# Nanobody design against an archaeal heavy metal transporter

This site posed a problem of mixed chemistry: a binder had to accommodate a histidine, cysteines, a lysine, exposed hydrophobic side chains and acidic residues, all on a small surface of helices and loops. The target was a heavy metal transporter from Archaea, possibly just one domain of it, and the binder was a 114-residue nanobody. All structures and changes in binding described here came from computation, not experiment.

Target sequence: MARIKLEVKGMHCKSCKMLIQDVLEDEGAQVISMKIDEKKQVGIITVETDKDPGILSKAIEAEGDYKVTRV

Starting nanobody: QVQLVESGGGLVQVGGSLRLSCVVSGSTFSGRAVGWYRQAPGKRREMVADIDDEGSTYYAGSVKGRFTISRDNAKKTSYLQMNNVKPEDTGVYYCRLIGGGSYWGQGTQVTVSS

In silico complex, binder last:
Amino acid sequence: MARIKLEVKGMHCKSCKMLIQDVLEDEGAQVISMKIDEKKQVGIITVETDKDPGILSKAIEAEGDYKVTRV
Amino acid sequence: QVQLVESGGGLVQVGGSLRLSCVVSGSTFSGRAVGWYRQAPGKRREMVADIDDEGSTYYAGSVKGRFTISRDNAKKTSYLQMNNVKPEDTGVYYCRLIGGGSYWGQGTQVTVSS
Repeated sequence: MARIKLEVKGMHCKSCKMLIQDVLEDEGAQVISMKIDEKKQVGIITVETDKDPGILSKAIEAEGDYKVTRV
Repeated sequence: QVQLVESGGGLVQVGGSLRLSCVVSGSTFSGRAVGWYRQAPGKRREMVADIDDEGSTYYAGSVKGRFTISRDNAKKTSYLQMNNVKPEDTGVYYCRLIGGGSYWGQGTQVTVSS
């Protein structure tokens, strides 16, 4: 497993955190931390996974108007 | 076995009001958020409102000031009060239970007529 960081734009509330955690765990990733800048509506999410980060990014973006970048 | 059942959909005239309900069974309700979504024909499903486990709410800009989301934890139910409805509010409305797994209802149709 590798530890990676994802920047997610469009994260506006606690419900978004719960939703994105559900999505990542359904893809088999372990969520290590989520840090949300509510003013900018951007989250930095650290995960451990053995999957291609692009799979995780697509899964998140499928749930709404989120934009995901690996950082 | 988690079930979410929406109800309260139907025909409503422009400018009218309608209240949707979402009853959750087979799961704890506390500690989880509820989201309401809608899908019009030919469009992507979009979030309309959500309410977290502490009662904090969020609304899409298209419904802010017209719709109100609420929850009754004793009844494991979320409500979506739709006021001053517009033709663009027509669609299938879904509730979603969020946190510790994501679950969807089957949807209820809302049709706004002039």

Numbering runs sequentially along each chain rather than following an antibody scheme. In the starting model, the nanobody's CDR2 faced target His12, Lys14 and Ser15, with Asp50 hydrogen-bonded to the serine and Asp53 and Glu54 salt-bridged to the lysine. In CDR3, Arg96 paired with target Glu63, Ile98 lay against Met18 and Leu19, and the backbone of Gly99, Gly100 and Gly101 hydrogen-bonded to Asp22.

Each variant was made from the current lead, initially the starting nanobody, and compared with it. Mutations always refer to the nanobody.

Variant 1. D53F replaced a CDR2 aspartate that formed a salt bridge with target Lys14. The variant scored far above the starting design and became the current lead. Phe53 made no steady target contact, and Glu54 also lost its bridge to Lys14. However, framework Met47 and CDR2 Asp50 now packed against target Cys13, and Asp50 gained a hydrogen bond to the Lys14 backbone. The benefit was probably indirect, with CDR2 settling differently against the target loop.

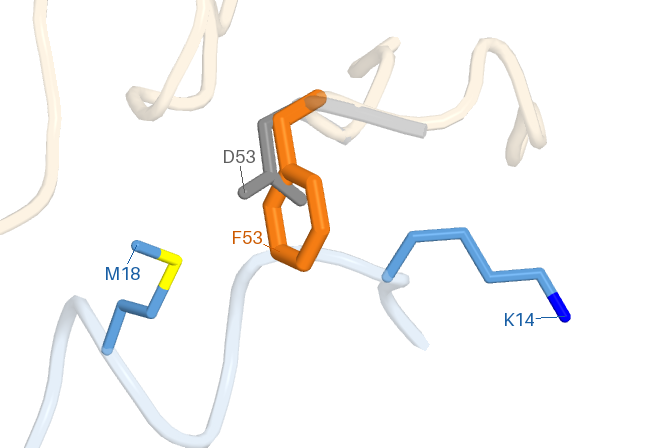
D53F near target Lys14 and Met18, with the old side chain gray, the new one orange and target residues blue. The close-ups each come from a single predicted structure, whose polar contacts are dashed; some don't hold up in repeat predictions, and the text doesn't count them.

Variant 2. T57R and G101I changed a CDR2 threonine that grazed target Lys14 and a CDR3 glycine whose backbone bonded to Asp22. The result was a much poorer predicted binder, with no reliable placement on the target. Arginine may have repelled the lysine, or isoleucine may have strained the glycine loop.

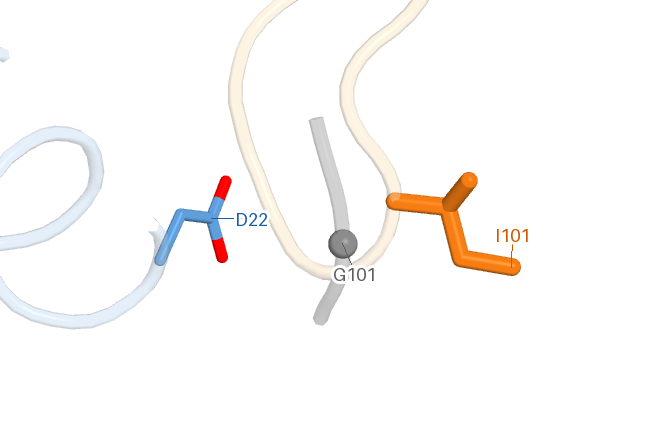
G101I beside target Asp22.

Variant 3. Y58M altered the CDR2 tyrosine lying against target His12 and Cys13, while G100S altered another CDR3 glycine bonded to Asp22. Together they scored far below the current lead, and the binding geometry was uncertain. Losing a flat ring or losing glycine's backbone freedom could have been responsible.

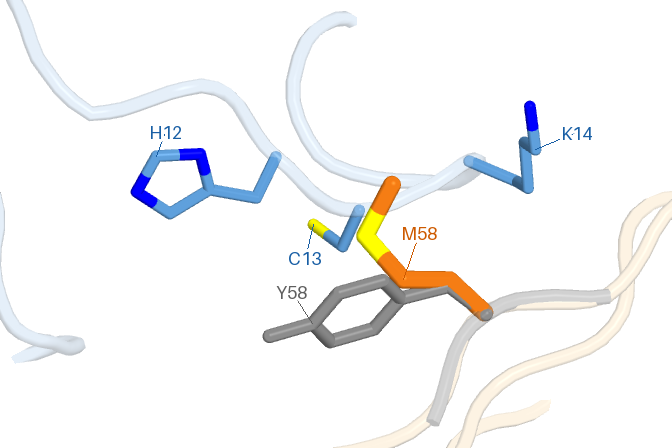
Y58M laid onto the earlier design's pose, with target His12, Cys13 and Lys14.

Variant 4. S56A removed the hydroxyl from a CDR2 serine that packed against target Lys14. This was a far poorer predicted binder, and no dependable pose emerged. The contacts did not explain so large an effect from so small a change.

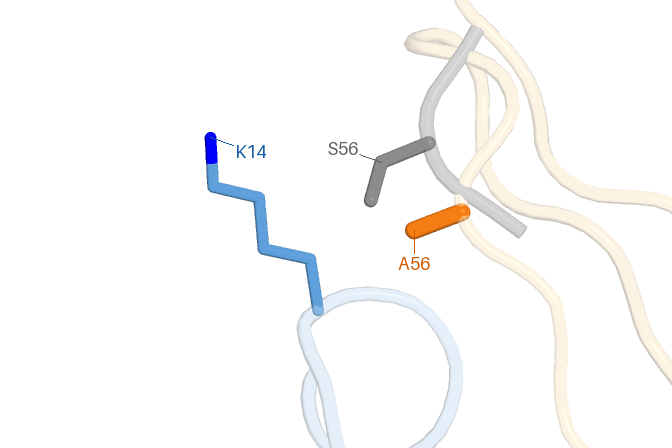
S56A beside target Lys14.

Variant 5. G99K and S102N were both in CDR3, where Gly99 bonded to target Asp22 through its backbone and Ser102 only brushed that residue. The pair scored well below the current lead and could not be placed with confidence. Although lysine complements an acid, a side chain at position 99 may have disturbed the loop's shape.

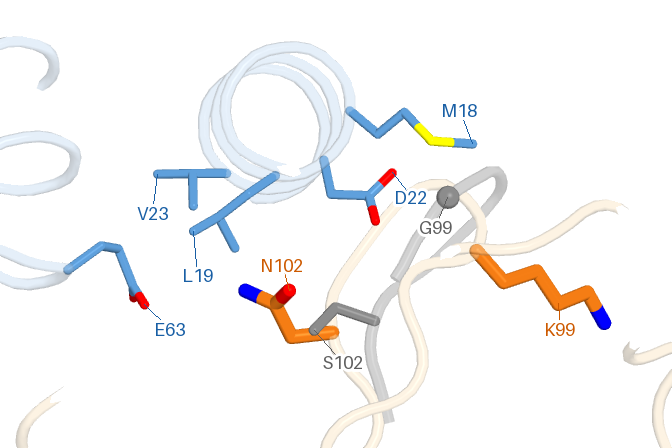
G99K and S102N laid onto the earlier design's pose, with target Met18, Leu19, Asp22, Val23 and Glu63.

Variant 6. D50E and D52S changed two CDR2 aspartates. Asp50 packed against target Cys13, Lys14 and Ser15, hydrogen-bonding to the backbone of the last two and to the serine itself; Asp52 rested on Lys14. A much poorer predicted binder resulted, without a credible pose. Glutamate's extra methylene may have pushed the carboxylate out of that network, though D52S could have contributed.

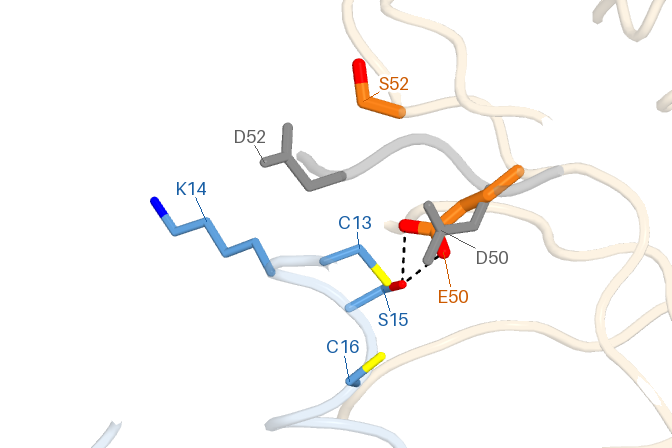
D50E and D52S with target Cys13, Lys14, Ser15 and Cys16.

Variant 7. I98P and G100K replaced the CDR3 isoleucine covering target Ser15, Met18 and Leu19 and a glycine bonded to Asp22. The variant scored far lower than the current lead, and its position on the target was unresolved. Proline offers less hydrophobic reach, and both mutations would restrict the loop's backbone.

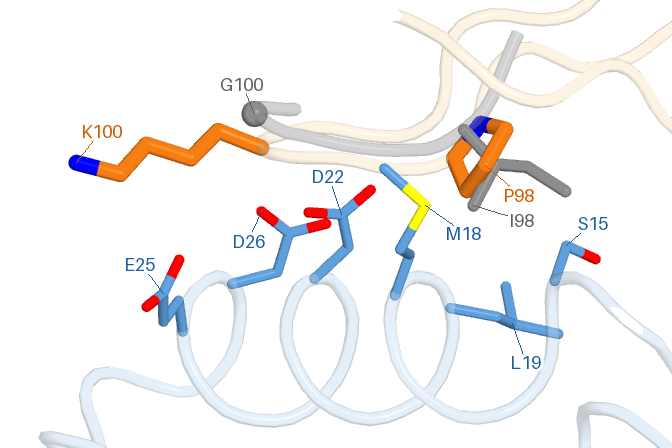
I98P and G100K laid onto the earlier design's pose, with target Ser15, Met18, Leu19, Asp22, Glu25 and Asp26.

Variant 8. G100S, this time alone, added a small polar side chain where the CDR3 backbone bonded to target Asp22. It too was a much poorer predicted binder with an uncertain pose. The loop may need a conformation or close approach that only glycine allows. This mutation was enough to account for variant 3, leaving the effect of Y58M unknown.

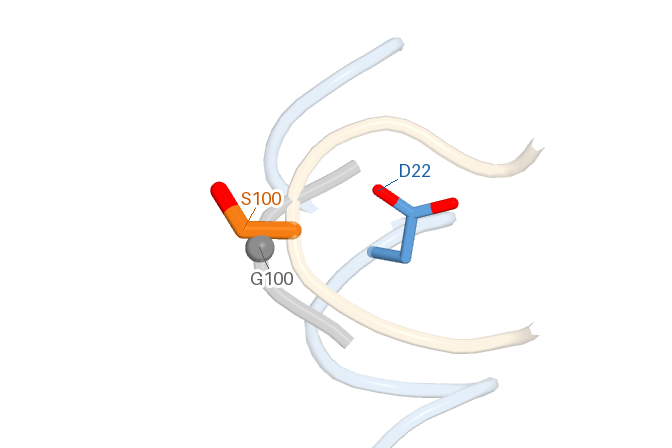
G100S beside target Asp22.

Variant 9. R32L changed a CDR1 arginine at the fringe of target Met18, and Y58E changed the tyrosine against His12 and Cys13. The combination scored far below the current lead and gave no trustworthy complex. Trading the ring for a carboxylate was the likelier cause, since Tyr58 had the closer contact, but neither mutation was isolated.

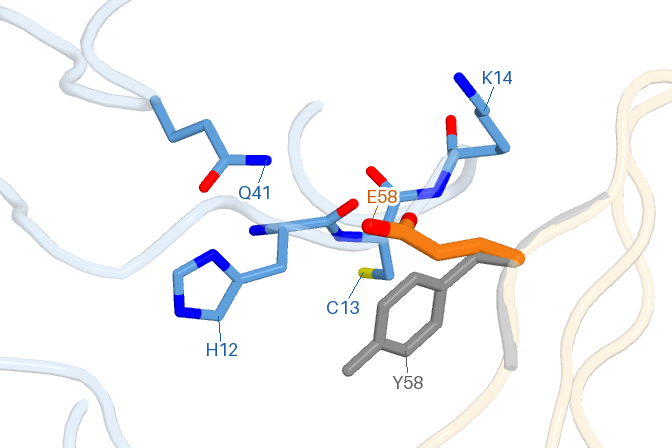
Y58E laid onto the earlier design's pose, with target His12, Cys13, Lys14 and Gln41.

Variant 10. D52V and S56A made two CDR2 positions nonpolar, both of which packed against target Lys14. This was a better predicted binder and became the current lead, carrying both mutations forward with D53F. Val52 and Ala56 still lay against Lys14, while CDR1 Ala33 lost its packing on Ser15. The pair may have suited the hydrocarbon stem of the lysine. Because S56A alone had scored far lower, its effect evidently depended on position 52; D52V was never tested alone.

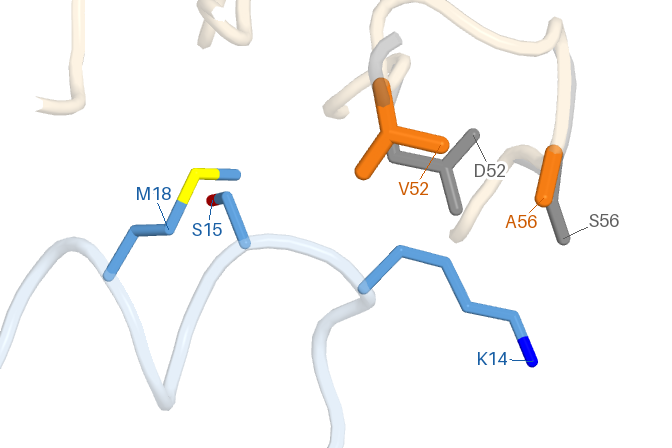
D52V and S56A with target Lys14, Ser15 and Met18.

Variant 11. Y58G and S102G removed the CDR2 ring against target His12 and Cys13 and the CDR3 side chain that now packed on Asp22. The variant scored below the current lead. Gly58 merely grazed Lys14, and Gly102 was left in marginal contact with Asp22. Lost packing at either position could explain the drop.

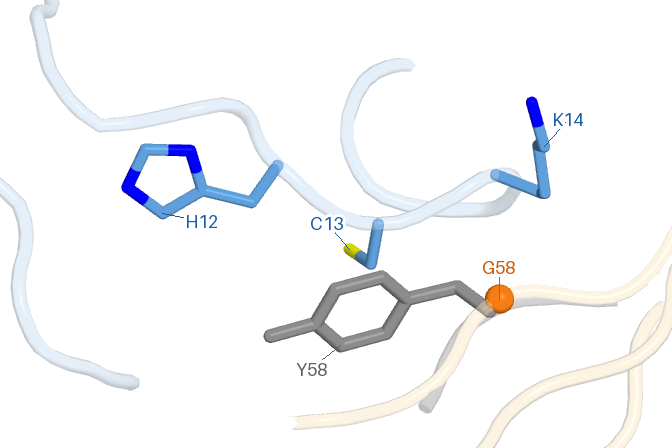
Y58G with target His12, Cys13 and Lys14.

Variant 12. D50H put an imidazole in place of the CDR2 carboxylate bonded to target Lys14 and Ser15. It was a far poorer predicted binder. His50 only skimmed Ser15 and Leu19, and the interface shifted. Nanobody Tyr37 gained a hydrogen bond to target Glu63 and Val52 reached Ser15, but Met47 left Cys13, Ile98 left Ser15 and Gly100 lost its bond to Asp22. The aspartate's hydrogen bonds had probably set the alignment of the whole interface.

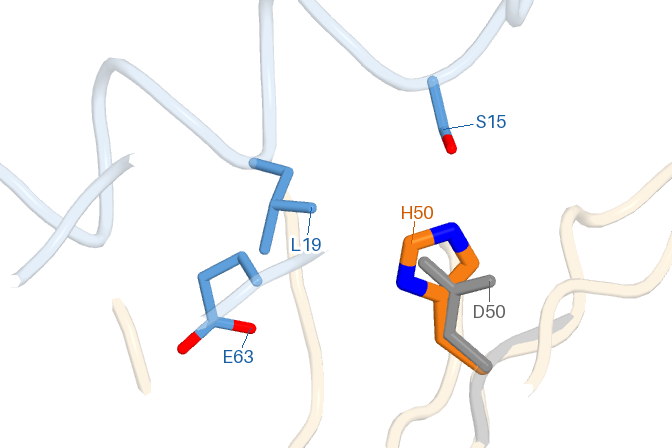
D50H with target Ser15, Leu19 and Glu63, the old binder laid onto the new pose.

Variant 13. G99R placed a long, basic side chain on a CDR3 residue whose backbone bonded to target Asp22. The variant scored far below the current lead. Arg99 kept that bond, packed against Met18 and Gln21, and formed salt bridges with Asp22 and Glu25, but Gly101 lost its own bond to Asp22. Distortion of the glycine loop may have outweighed the exposed ion pairs, though the contacts alone did not account for the size of the drop.

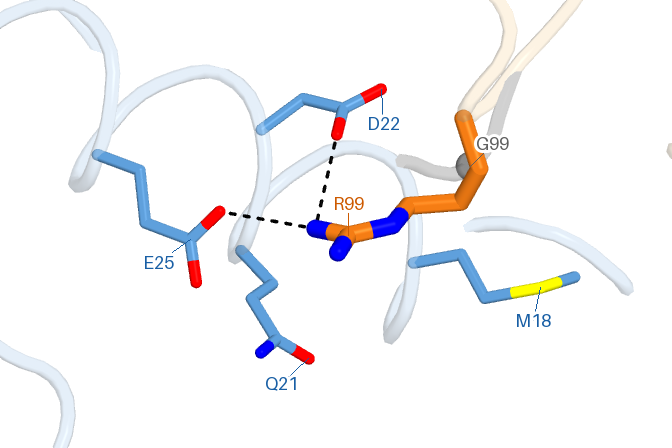
G99R with target Met18, Gln21, Asp22 and Glu25.

Variant 14. I98V trimmed one carbon from the CDR3 side chain spanning target Ser15, Met18 and Leu19. The outcome was a much poorer predicted binder. Val98 packed only against Leu19, and nanobody Asp50 lost contact with Cys13. Valine appeared too short to cover this patch.

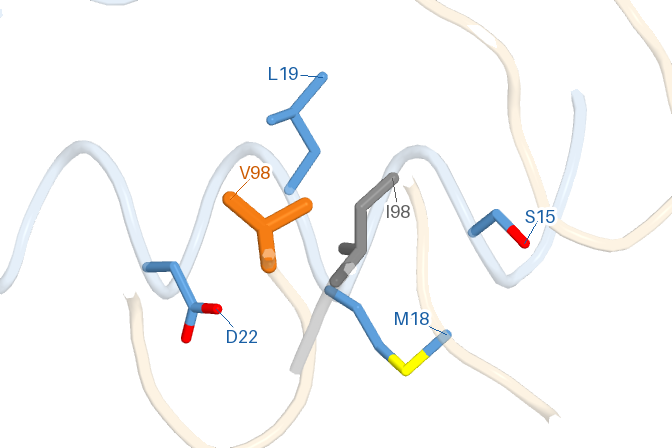
I98V with target Ser15, Met18, Leu19 and Asp22.

Variant 15. D50F exchanged the CDR2 aspartate nestled against target Cys13, Lys14 and Ser15 for a phenylalanine. It scored far below the current lead, with no convincing pose. A bulky phenyl ring could not replace the carboxylate's hydrogen bonds, consistent with a need for both aspartate's size and its chemistry.

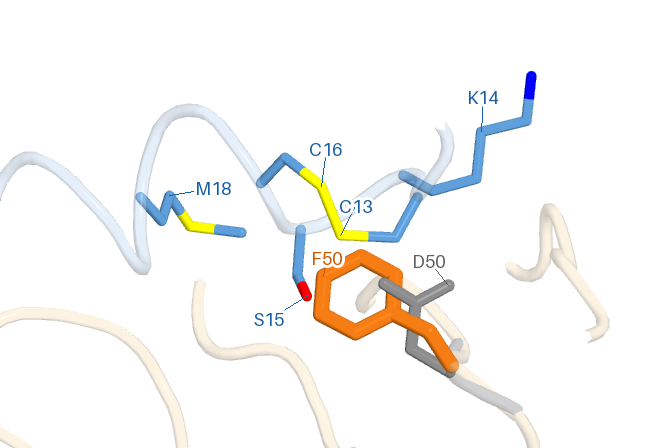
D50F laid onto the earlier design's pose, with target Cys13, Lys14, Ser15, Cys16 and Met18.

Variant 16. Y58I substituted a branched aliphatic side chain for the CDR2 ring on target His12 and Cys13. This was a far poorer predicted binder, and its orientation remained uncertain. Hydrophobicity alone seemed insufficient. Since the Gly58 variant had fallen less, isoleucine's shape may have hindered the fit beyond the loss of the ring.

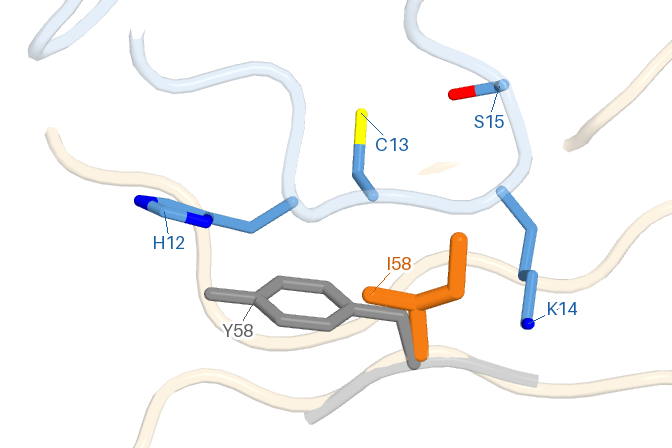
Y58I laid onto the earlier design's pose, with target His12, Cys13, Lys14 and Ser15.

Variant 17. T57D introduced an acid at a CDR2 position in slight contact with target Lys14. It scored far lower than the current lead. Asp57 packed against Cys13 and Lys14 and hydrogen-bonded to the lysine's backbone, and framework Arg44 gained a salt bridge to target Asp65, but Ala56 came off Lys14. That loss, or the cost of stripping water from a carboxylate, may have outweighed the gains.

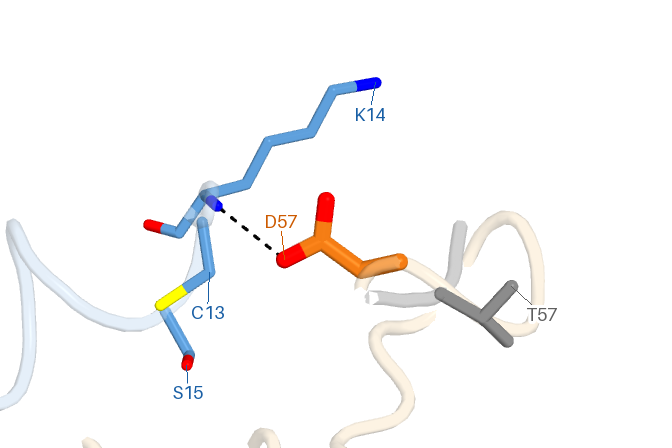
T57D with target Cys13, Lys14 and Ser15.

Variant 18. A33I enlarged a CDR1 alanine that lightly touched target Ser15 and Met18. The variant was a much poorer predicted binder and had no well-defined pose. The space there was probably too tight for isoleucine.

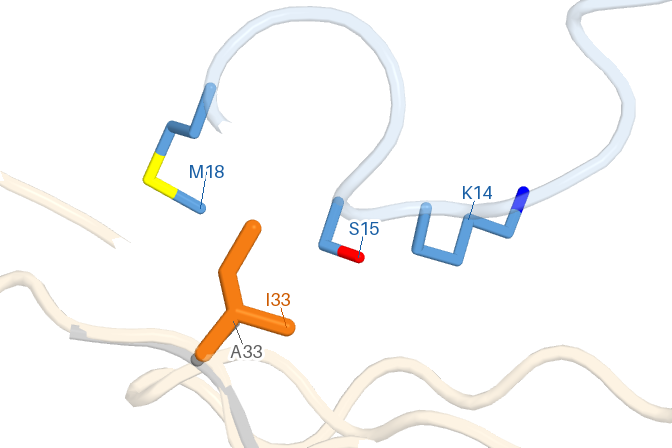
A33I laid onto the earlier design's pose, with target Lys14, Ser15 and Met18.

Variant 19. G101L and S102D changed two CDR3 residues that met target Asp22, the glycine through a backbone hydrogen bond and the serine through packing. The pair scored far below the current lead and yielded no reliable complex. Leucine may have crowded the loop, and aspartate would have put like charges side by side.

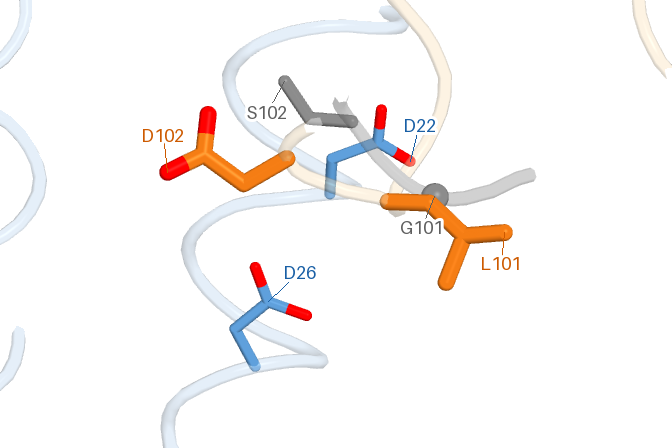
G101L and S102D laid onto the earlier design's pose, with target Asp22 and Asp26.

The best design overall was variant 10, carrying D52V, D53F and S56A. It was a far better predicted binder than the starting nanobody, although its modelled interface was only moderately confident.

Final nanobody: QVQLVESGGGLVQVGGSLRLSCVVSGSTFSGRAVGWYRQAPGKRREMVADIVFEGATYYAGSVKGRFTISRDNAKKTSYLQMNNVKPEDTGVYYCRLIGGGSYWGQGTQVTVSS

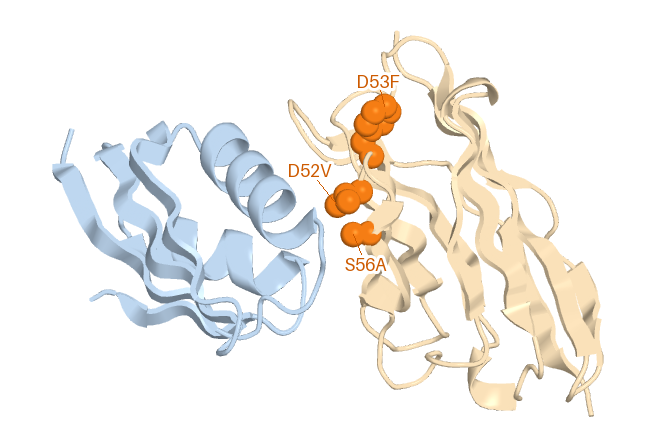
The whole final complex, with the target pale blue, the binder pale orange and side chains that differ from the start as orange spheres.

At the target's His12 to Ser15 stretch, the predictions favored a short carboxylate, nanobody Asp50, to take the hydrogen bonds from Lys14 and Ser15. An aromatic Tyr58 covered His12 and Cys13, with Met47 also against the cysteine. Around target Lys14, they favored the small nonpolar pair Val52 and Ala56 over the original polar residues. The original salt bridges to that lysine were dispensable, and Phe53 helped without steady contact.

Along the neighboring target helix, the predictions favored the full reach of Ile98 over Ser15, Met18 and Leu19, and glycines at nanobody positions 99 to 101 presenting their backbone to Asp22, with Ser102 alongside. Nanobody Arg96 paired with target Glu63, and Arg44 bonded to the backbone of Glu61 and Ala62, but neither arginine was mutated, so their importance was untested.

The predictions argued against replacing Asp50 or Tyr58, shortening Ile98, enlarging Ala33, using Ala56 while Asp52 remained, or adding side chains to the glycine run, although position 101 was only changed in pairs. Charged residues at positions 57 and 99 were also disfavored, even when they made new contacts.